# Fitting a minibinder to an Rrf2 family regulator

The binder covers a patch of strands, loops and helix edges on a BadM/Rrf2 family transcriptional regulator from Victivallis vadensis. Hydrophobic side chains lie along the strands, glycines leave the loop backbone exposed, and charged residues line the rim. All structures and outcomes here are computed predictions, with no experimental confirmation.

Target sequence: MLNLSTKSRYGLRILLQLAQCRGSGRSCKVRELAEQQSISDAYVEQIMIALKGSGLVFSARGRNGGYLLGRVPADITVLDVIELFEGRIDLVGCTGPEQRCARIAGCLSRTVWQRLSEAFRREAAAITLADILNSPPACVSEYSI

Starting binder, 63 residues: MDEEDIEEFADDLLDYFEENGLDPGSFIRVAIFYYDNEREARRALRAFFRRRGLEEFLRALDS

Computed backbone of the complex, before any changes:
């Protein structure tokens, strides 16, 4: 089964948590994020290094210092988060822009993997954090149709 | 949040946006997202931009 890294999953969760902090007028601190996600402070810090480097979060100083979103939820896509931690999504190595296998000219299946990779990226780019925050629970549980 | 907290927040956000080369519109959207009340946020941002002489940001706020 295709699996996203733990950093991608927790990175998305942390961003969603930061978006929810705005109503309290508070930034979120490492300890609070770590407690809510049931992971270590050190692991949160590792994830924050990447999030800050990408411009998805910034740190604020002062009495209410902590972490805040650097873009509004409507401007952050699921693809932004996935590709930050995973790199460009290509389902197989031969579909990447830099990698060519010895059989690329004769590989009939390469087009299928290109199409599926593009479909994945397109769908992930269409989902924003705002969409997730506003999703009704029924949409999340539509597996039982 | 009092006026000093708002000023500190806006300064921190402005430094972040200048360091990352982000546009005034993006700054304004993030600031409004965090202030809870859009009308109050826009009033505070206008005063902040005027005090700093940030004409490009004032134009973006009015667009």
């Amino acid at each position: 089964m295709l699996n996203l890294s733990t950093k991608s999953r927790y990175g998305l969760r942390i961003l969603l948590q930061l978006a929810q902090c705005r109503g309290s007028g508070r930034s979120c601190k490492v300890r609070e994020l770590a407690e809510q996600q049931s992971i270590s402070d050190a692991y949160v810090e590792q994830i924050m290094i990447a999030l800050k480097g990408s411009g998805l979060v910034f740190s604020a100083r002062g009495r209410n210092g902590g972490y805040l979103l650097g873009r509004v939820p409507a401007d952050i896509t699921v693809l932004d988060v996935i590709e930050l931690f995973e790199g460009r999504i290509d389902l197989v190595g031969c579909t990447g822009p830099e990698q060519r296998c010895a059989r690329i000219a004769g590989c009939l299946s390469r087009t299928v993997w290109q199409r599926l990779s593009e479909a994945f990226r397109r769908e992930a780019a269409a989902i924003t954090l705002a969409d997730i925050l506003n999703s009704p629970p029924a949409c999340v549980s539509e597996y039982s149709i | 949040m009092d006026e000093e907290d708002i000023e500190e927040f806006a300064d921190d956000l402005l430094d972040y946006f200048e360091e990352n080369g982000l546009d005034p519109g993006s700054f304004i959207r993030v600031a409004i997202f965090y202030y809870d009340n859009e009308r109050e946020a826009r009033r505070a941002l206008r005063a902040f931009f005027r005090r700093r002489g940030l004409e490009e940001f004032l134009r973006a706020l009015d667009s």

The binder's first helix lies across target Phe58 and Leu68, with its acidic end near target Arg63. Its second helix covers target Arg22 and the stretch from Leu68 to Asp75. Each step changes the current lead, meaning the best design so far.

## Step 1: L13M/Y16Q/D36H

In the first helix, binder Leu13 and Tyr16 rest on target Phe58, and the tyrosine also meets target Gly55 and Gly70. Binder loop residue Asp36 grazes target Gly23. If the binder takes on L13M/Y16Q/D36H, its engagement is predicted to be preserved, so the starting design remains the current lead.

Met13 additionally reaches target Leu68, while Gln16 shifts a backbone hydrogen bond from target Gly55 to Ser59 and leaves both glycines. Gains and losses may cancel.

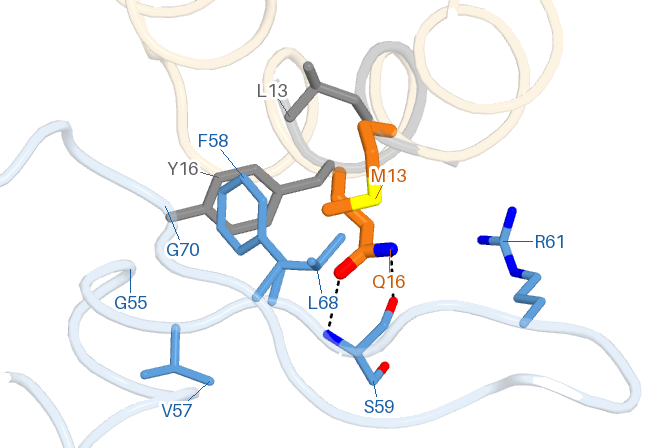
Y16Q and L13M near target Gly55, Phe58 and Ser59, with old side chains gray, new ones orange and target residues blue. In every panel, a dashed line is a polar contact in that particular model; some don't hold up in repeat predictions, and the text doesn't count them.

## Step 2: Y16N/N20H

Binder Tyr16 hydrogen-bonds to the backbone of target Gly55, while Asn20, a turn further along, has no lasting contact. With Y16N/N20H, binding is expected to increase, and this variant becomes the current lead.

Asn16 keeps that bond. His20 lies along target Gly53, Ser54 and Gly55 and hydrogen-bonds to the backbone of target Lys52 and Gly53. A flat, polar ring plausibly suits this exposed backbone, although the two changes are not tested separately.

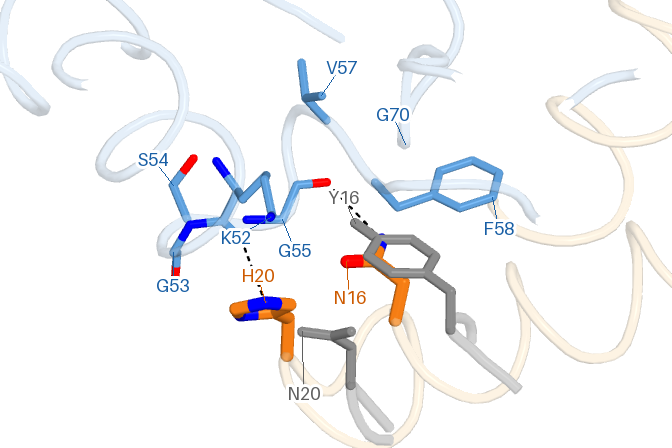
Y16N and N20H beside target Lys52 through Gly55 and Phe58.

## Step 3: D5E/S26N

Binder Asp5 forms a salt bridge with target Arg63, and Ser26, in the second helix, brushes target Asp75. D5E/S26N is predicted to impair binding and is dropped.

Asn26 bonds to the backbone of target Gly70, but Glu5 loses the bridge, and binder Phe9 and Asp12 leave target Phe58 as Phe17 and His20 arrive. The first helix may be less well seated.

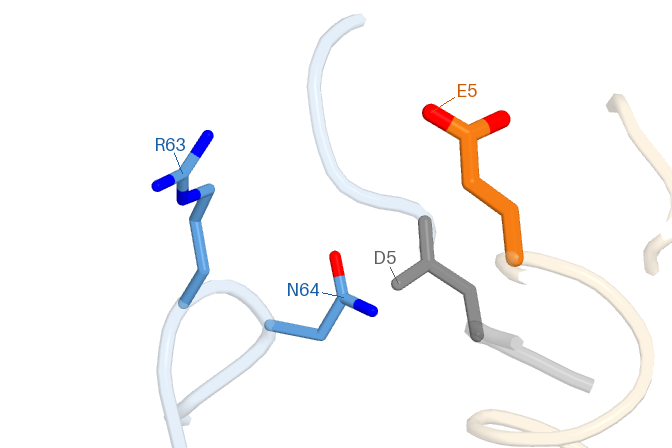
D5E near target Arg63 and Asn64.

## Step 4: D5E/I6F/F33M

Binder Asp5 pairs with target Arg63, Ile6 has no regular partner, and Phe33, in the second helix, sits against target Arg22, Leu69, Val72 and Pro73. The D5E/I6F/F33M variant is predicted to bind more tightly, and it becomes the current lead.

Neither Glu5 nor Phe6 holds a contact, and Met33 retains only target Leu69 and Val72. Flexible methionine might fit this hydrophobic patch more comfortably, but the contacts do not explain the gain.

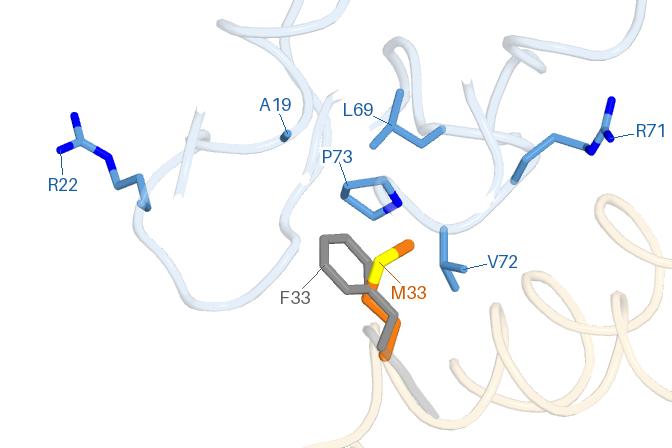
F33M among target Arg22, Leu69, Val72 and Pro73.

## Step 5: L22Q/E55L

Binder loop residue Leu22 leans on target Arg71, while Glu55, in the fourth helix, is outside the interface. The predicted outcome of L22Q/E55L is a complex of similar stability, so the current lead stands.

Gln22 keeps the same contact, suggesting that it does not require a hydrophobic side chain.

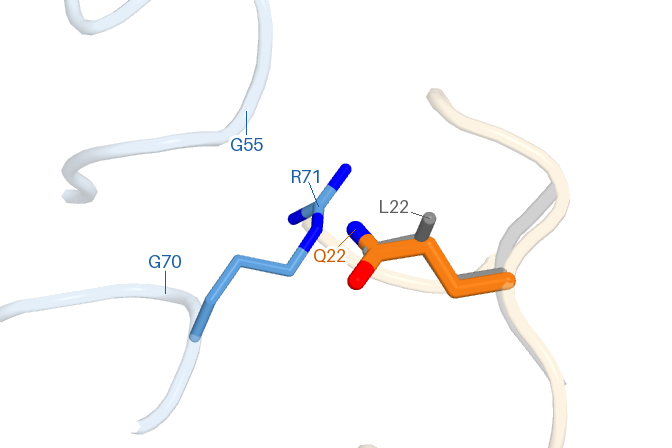
L22Q near target Gly70 and Arg71.

## Step 6: E19R/L22Q

Binder Glu19, in the first helix, has no lasting contact, and Leu22 still touches target Arg71. For E19R/L22Q, predicted affinity rises, and both changes are carried forward.

Gln22 stays against target Arg71 and binder Arg29 regains target Val72, but both also happen in step 5. Arg19 finds no consistent partner. Its charge may matter indirectly, though the contacts leave the cause open.

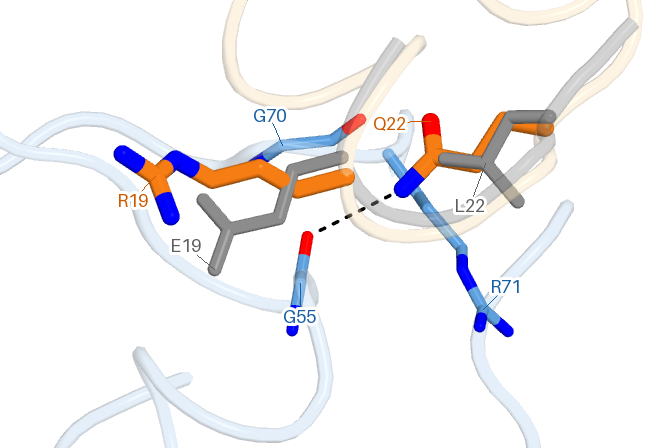
L22Q and E19R with target Gly55, Gly70 and Arg71.

## Step 7: D2N/Y34G

Binder Asp2 only skims target Arg63. Tyr34, in the second helix, rests on target Arg22 and Leu68 and hydrogen-bonds to the backbone of target Leu69. If the binder takes on D2N/Y34G, its engagement is expected to be severely impaired, so the pair is discarded.

Asn2 loses touch, Gly34 scarcely reaches target Arg22, and binder His20 loses its backbone bonds. Removing the tyrosine is the likelier cause, since glycine leaves a gap and tends to loosen helices.

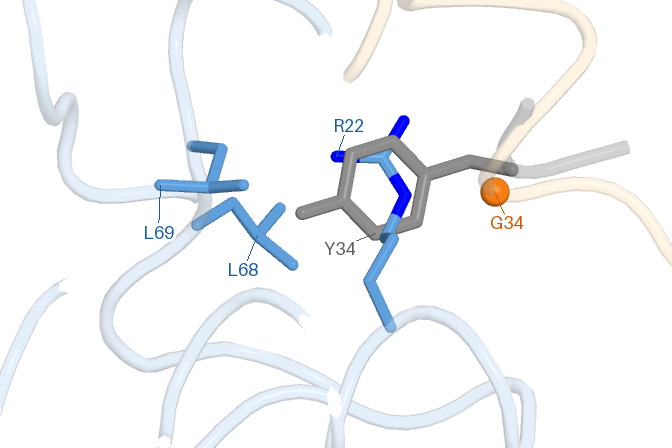
Y34G beside target Arg22, Leu68 and Leu69.

## Step 8: Q22R/I32L

Binder Gln22 lies against target Arg71, while Ile32, in the second helix, does not engage the target. With Q22R/I32L, binding is expected to decrease, and the current lead stays.

The binder's new Arg22 places a positive charge beside target Arg71, making repulsion a reasonable explanation.

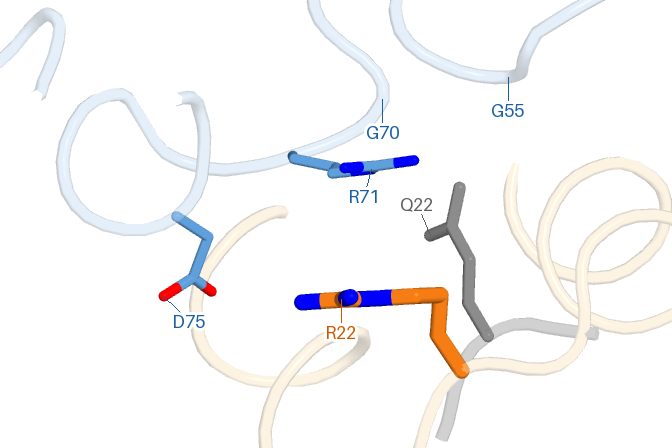
Q22R near target Arg71 and Asp75.

## Step 9: S26E/Y34W

Binder Ser26 lightly touches target Gly70, Arg71 and Asp75, and Tyr34 holds target Arg22, Leu68 and Leu69. S26E/Y34W is predicted to impair binding greatly and is not kept.

Glu26 gains a salt bridge to target Arg71 but also approaches the negative target Asp75. Trp34 preserves the tyrosine's contacts. Repulsion, the larger ring or both may outweigh the new bridge.

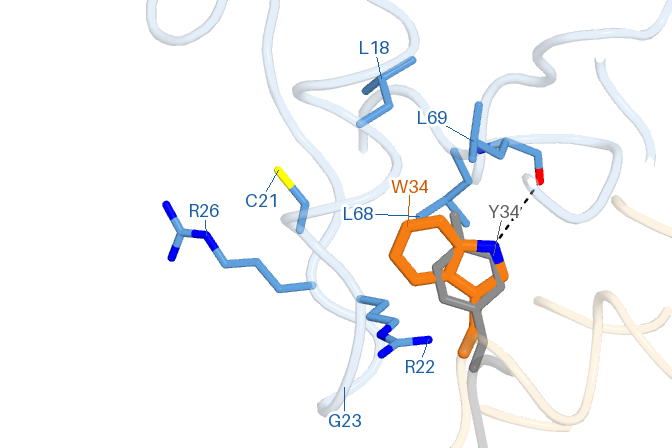
Y34W among target Arg22, Arg26, Leu68 and Leu69.

## Step 10: E7A/A47R

Neither binder Glu7, in the first helix, nor Ala47, in the third, regularly touches the target. The E7A/A47R variant is expected to bind about as tightly as the current lead, which stays in place.

Both replacements remain outside the interface, which probably explains the tolerance.

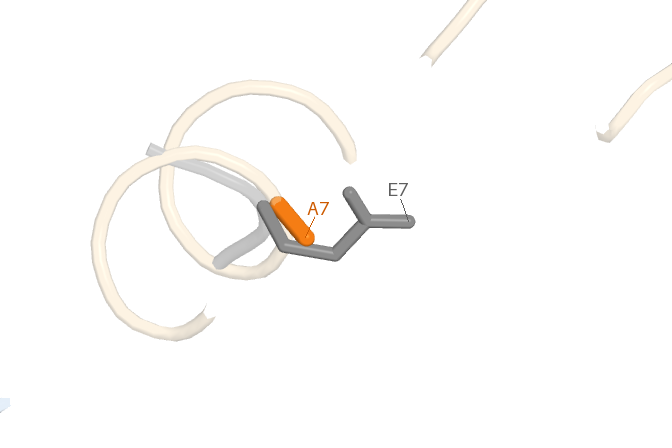
E7A, with no target residue close enough to draw.

## Step 11: H20Q/R29H

Binder His20 bonds to the backbone of target Lys52 and Gly53. Arg29, in the second helix, covers target Val72 and forms a salt bridge with target Asp75. The predicted outcome of H20Q/R29H is a much less stable complex, and the pair is dropped.

Gln20 loses the bond to target Lys52, while the shorter, mostly neutral His29 loses the bridge and hardly reaches target Val72. Either loss could be responsible.

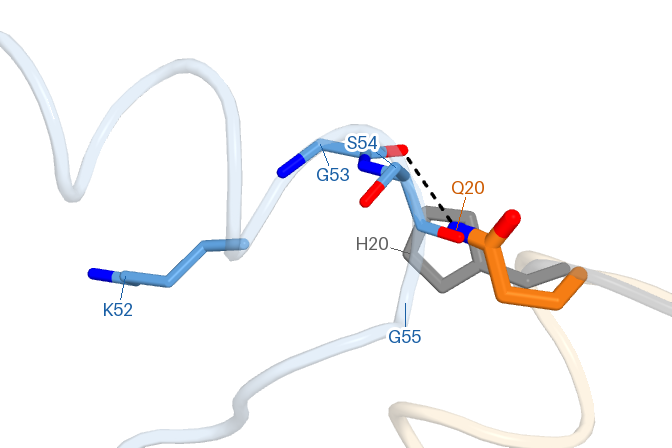
H20Q beside target Lys52 through Gly55.

## Step 12: L13D/R29W

Binder Leu13 sits on target Phe58, and Arg29 spans target Val72 and Asp75. For L13D/R29W, predicted affinity falls sharply, leaving the current lead in place.

The variant cannot be placed reliably on the target, so its contacts are unknown. Burying aspartate against a phenyl ring and removing a salt bridge are both plausible costs.

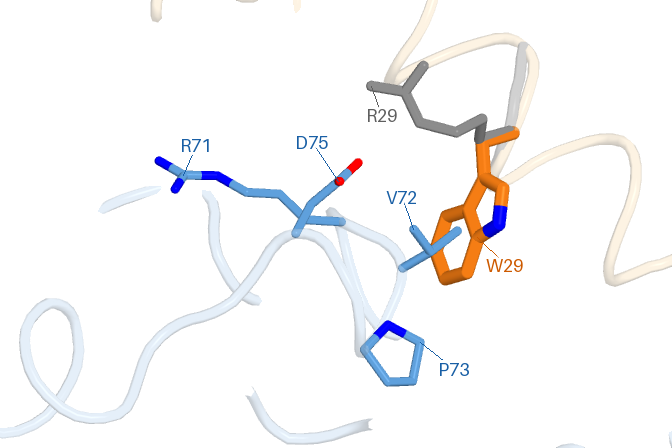
R29W overlaid on the earlier design's pose, near target Val72 and Asp75.

## Step 13: H20L/Y34W

Binder His20 hydrogen-bonds to the target backbone at Lys52 and Gly53, as Tyr34 does at target Leu69. If the binder takes on H20L/Y34W, its engagement is predicted to be much weaker, so neither change is kept.

Leu20 still touches target Ser54 and Gly55, but its side chain cannot hydrogen-bond. Binder Arg19 picks up the backbone of target Lys52, apparently without compensating. Trp34 keeps its bond but leaves target Arg22, and binder Met33 slips off target Leu69, so ring bulk may also contribute.

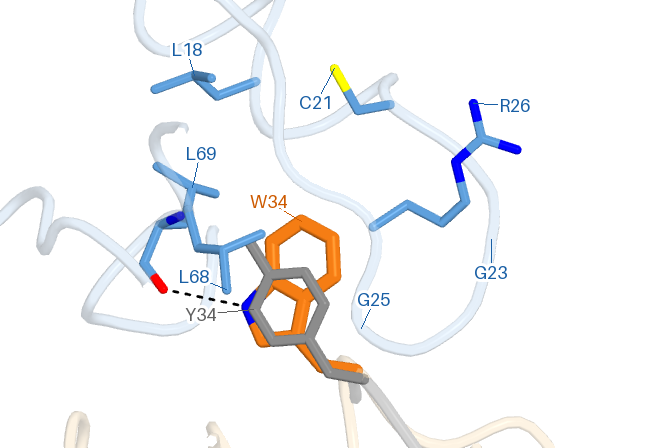
Y34W near target Arg26, Leu68 and Leu69.

## Step 14: F9I/D12N/Y34L

In the first helix, binder Phe9 covers target Phe58 and Leu68, and Asp12 holds target Arg61 through a salt bridge and a backbone hydrogen bond. Binder Tyr34 bonds to target Leu69. With F9I/D12N/Y34L, binding is expected to decrease, and the variant is set aside.

Ile9 and Leu34 both touch target Phe58 and Leu68, but the polar links to target Arg61 and Leu69 disappear, as do the bonds from binder His20. Hydrophobic contact alone seems insufficient to replace them.

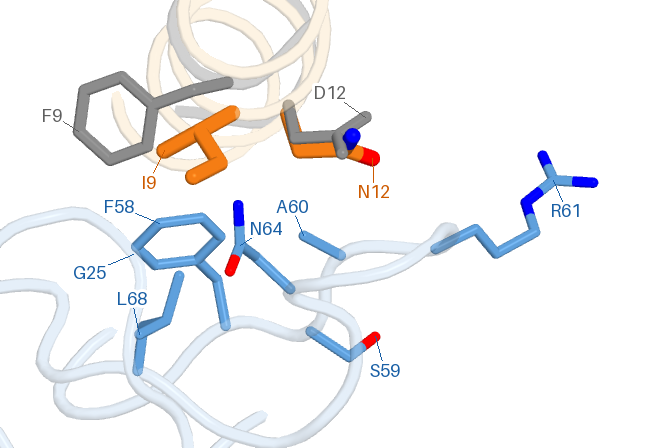
D12N and F9I near target Phe58, Arg61 and Leu68.

## Step 15: H20Y/V30K

Binder His20 follows target Lys52 through Gly55, and Val30, in the second helix, rests on target Arg71. H20Y/V30K is predicted to weaken binding severely and is discarded.

No dependable arrangement of the complex emerges. Tyrosine may be too large for the histidine's site, and lysine may repel target Arg71.

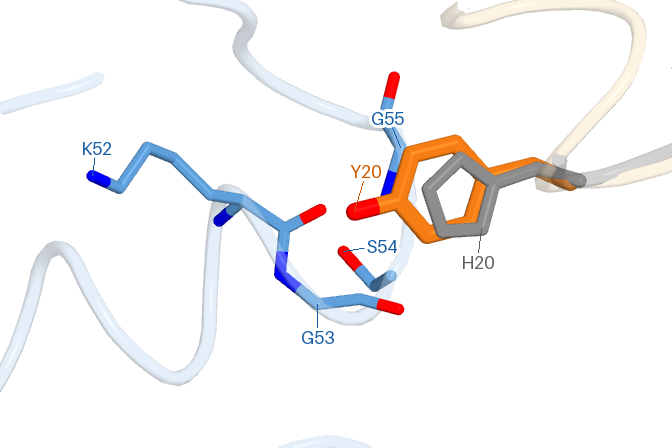
H20Y overlaid on the earlier design's pose, beside target Lys52 through Gly55.

## Step 16: I28L/I32L/A41T

Binder Ile28 and Ile32, in the second helix, and Ala41, in the third, all lack lasting target contacts. The I28L/I32L/A41T variant is expected to bind more tightly, and it becomes the current lead.

The new side chains also stay off the target, yet binder Gln22 now bonds to the backbone of target Gly70, and binder Val30 settles against that glycine. Altered packing within the binder might position them better.

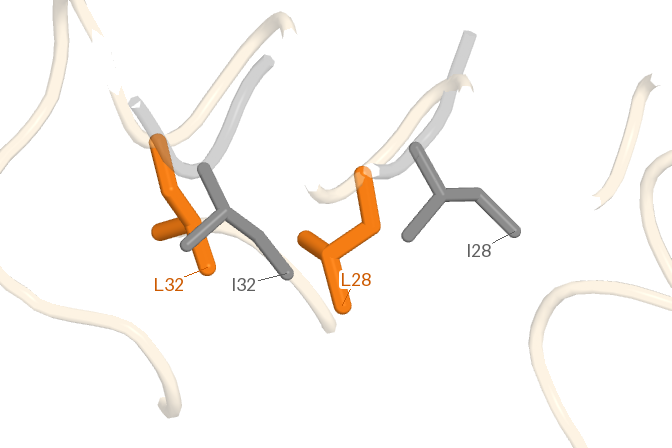
I28L and I32L, with no target residue close enough to draw.

## Step 17: S26N/A47R

Binder Ser26 grazes target Asp75, and Ala47 has no target partner. S26N/A47R is predicted to leave the stability of the complex about unchanged, so the current lead stands.

Asn26 remains marginal and Arg47 stays outside the interface, which likely explains the lack of effect.

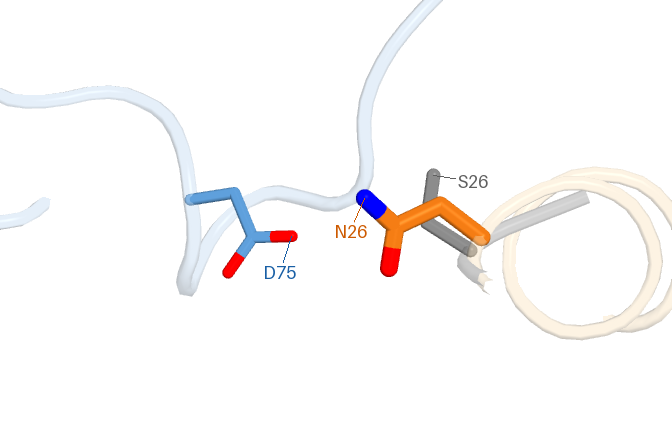
S26N near target Asp75.

## The resulting design and what the target favors

The best design comes from step 16 and is predicted to bind far better than the start. It carries D5E/I6F/Y16N/E19R/N20H/L22Q/I28L/I32L/F33M/A41T.

Final sequence: MDEEEFEEFADDLLDNFERHGQDPGSFLRVALMYYDNERETRRALRAFFRRRGLEEFLRALDS

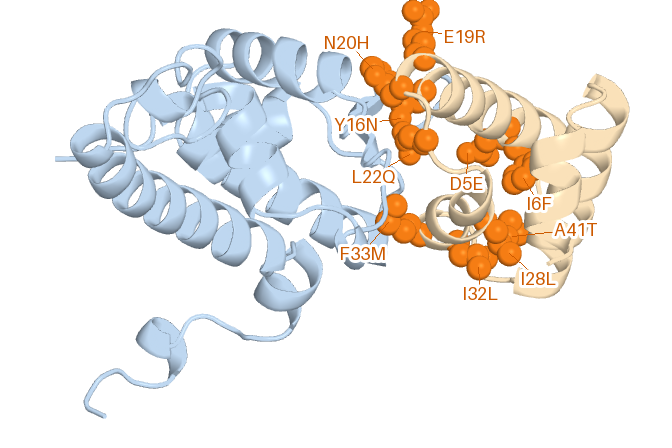
The final complex, with the target pale blue, the binder pale orange and side chains that differ from the start as orange spheres.

The predictions favor a hydrophobic center, with binder Phe9 and Leu13 over target Phe58, Val30 against target Gly70 and Arg71, and Met33 on target Leu69 and Val72. Around it, they favor side chains that hydrogen-bond to exposed target backbone: binder Asn16, Gln22 and especially His20 and Tyr34. Every variant replacing either of those last two fares worse, although always alongside other changes.

At the rim, the models favor complementary charges: binder Asp12 with target Arg61, and binder Arg29 with target Asp75. Binder Glu5 pairs with target Arg63 in the final model, but not consistently before it.

The predictions argue against positive charge at binder positions 22 and 30 beside target Arg71, and against acids at binder position 13 over target Phe58 or position 26 beside target Asp75. They also discourage shrinking or enlarging binder Tyr34, or giving up the compact polar ring of binder His20.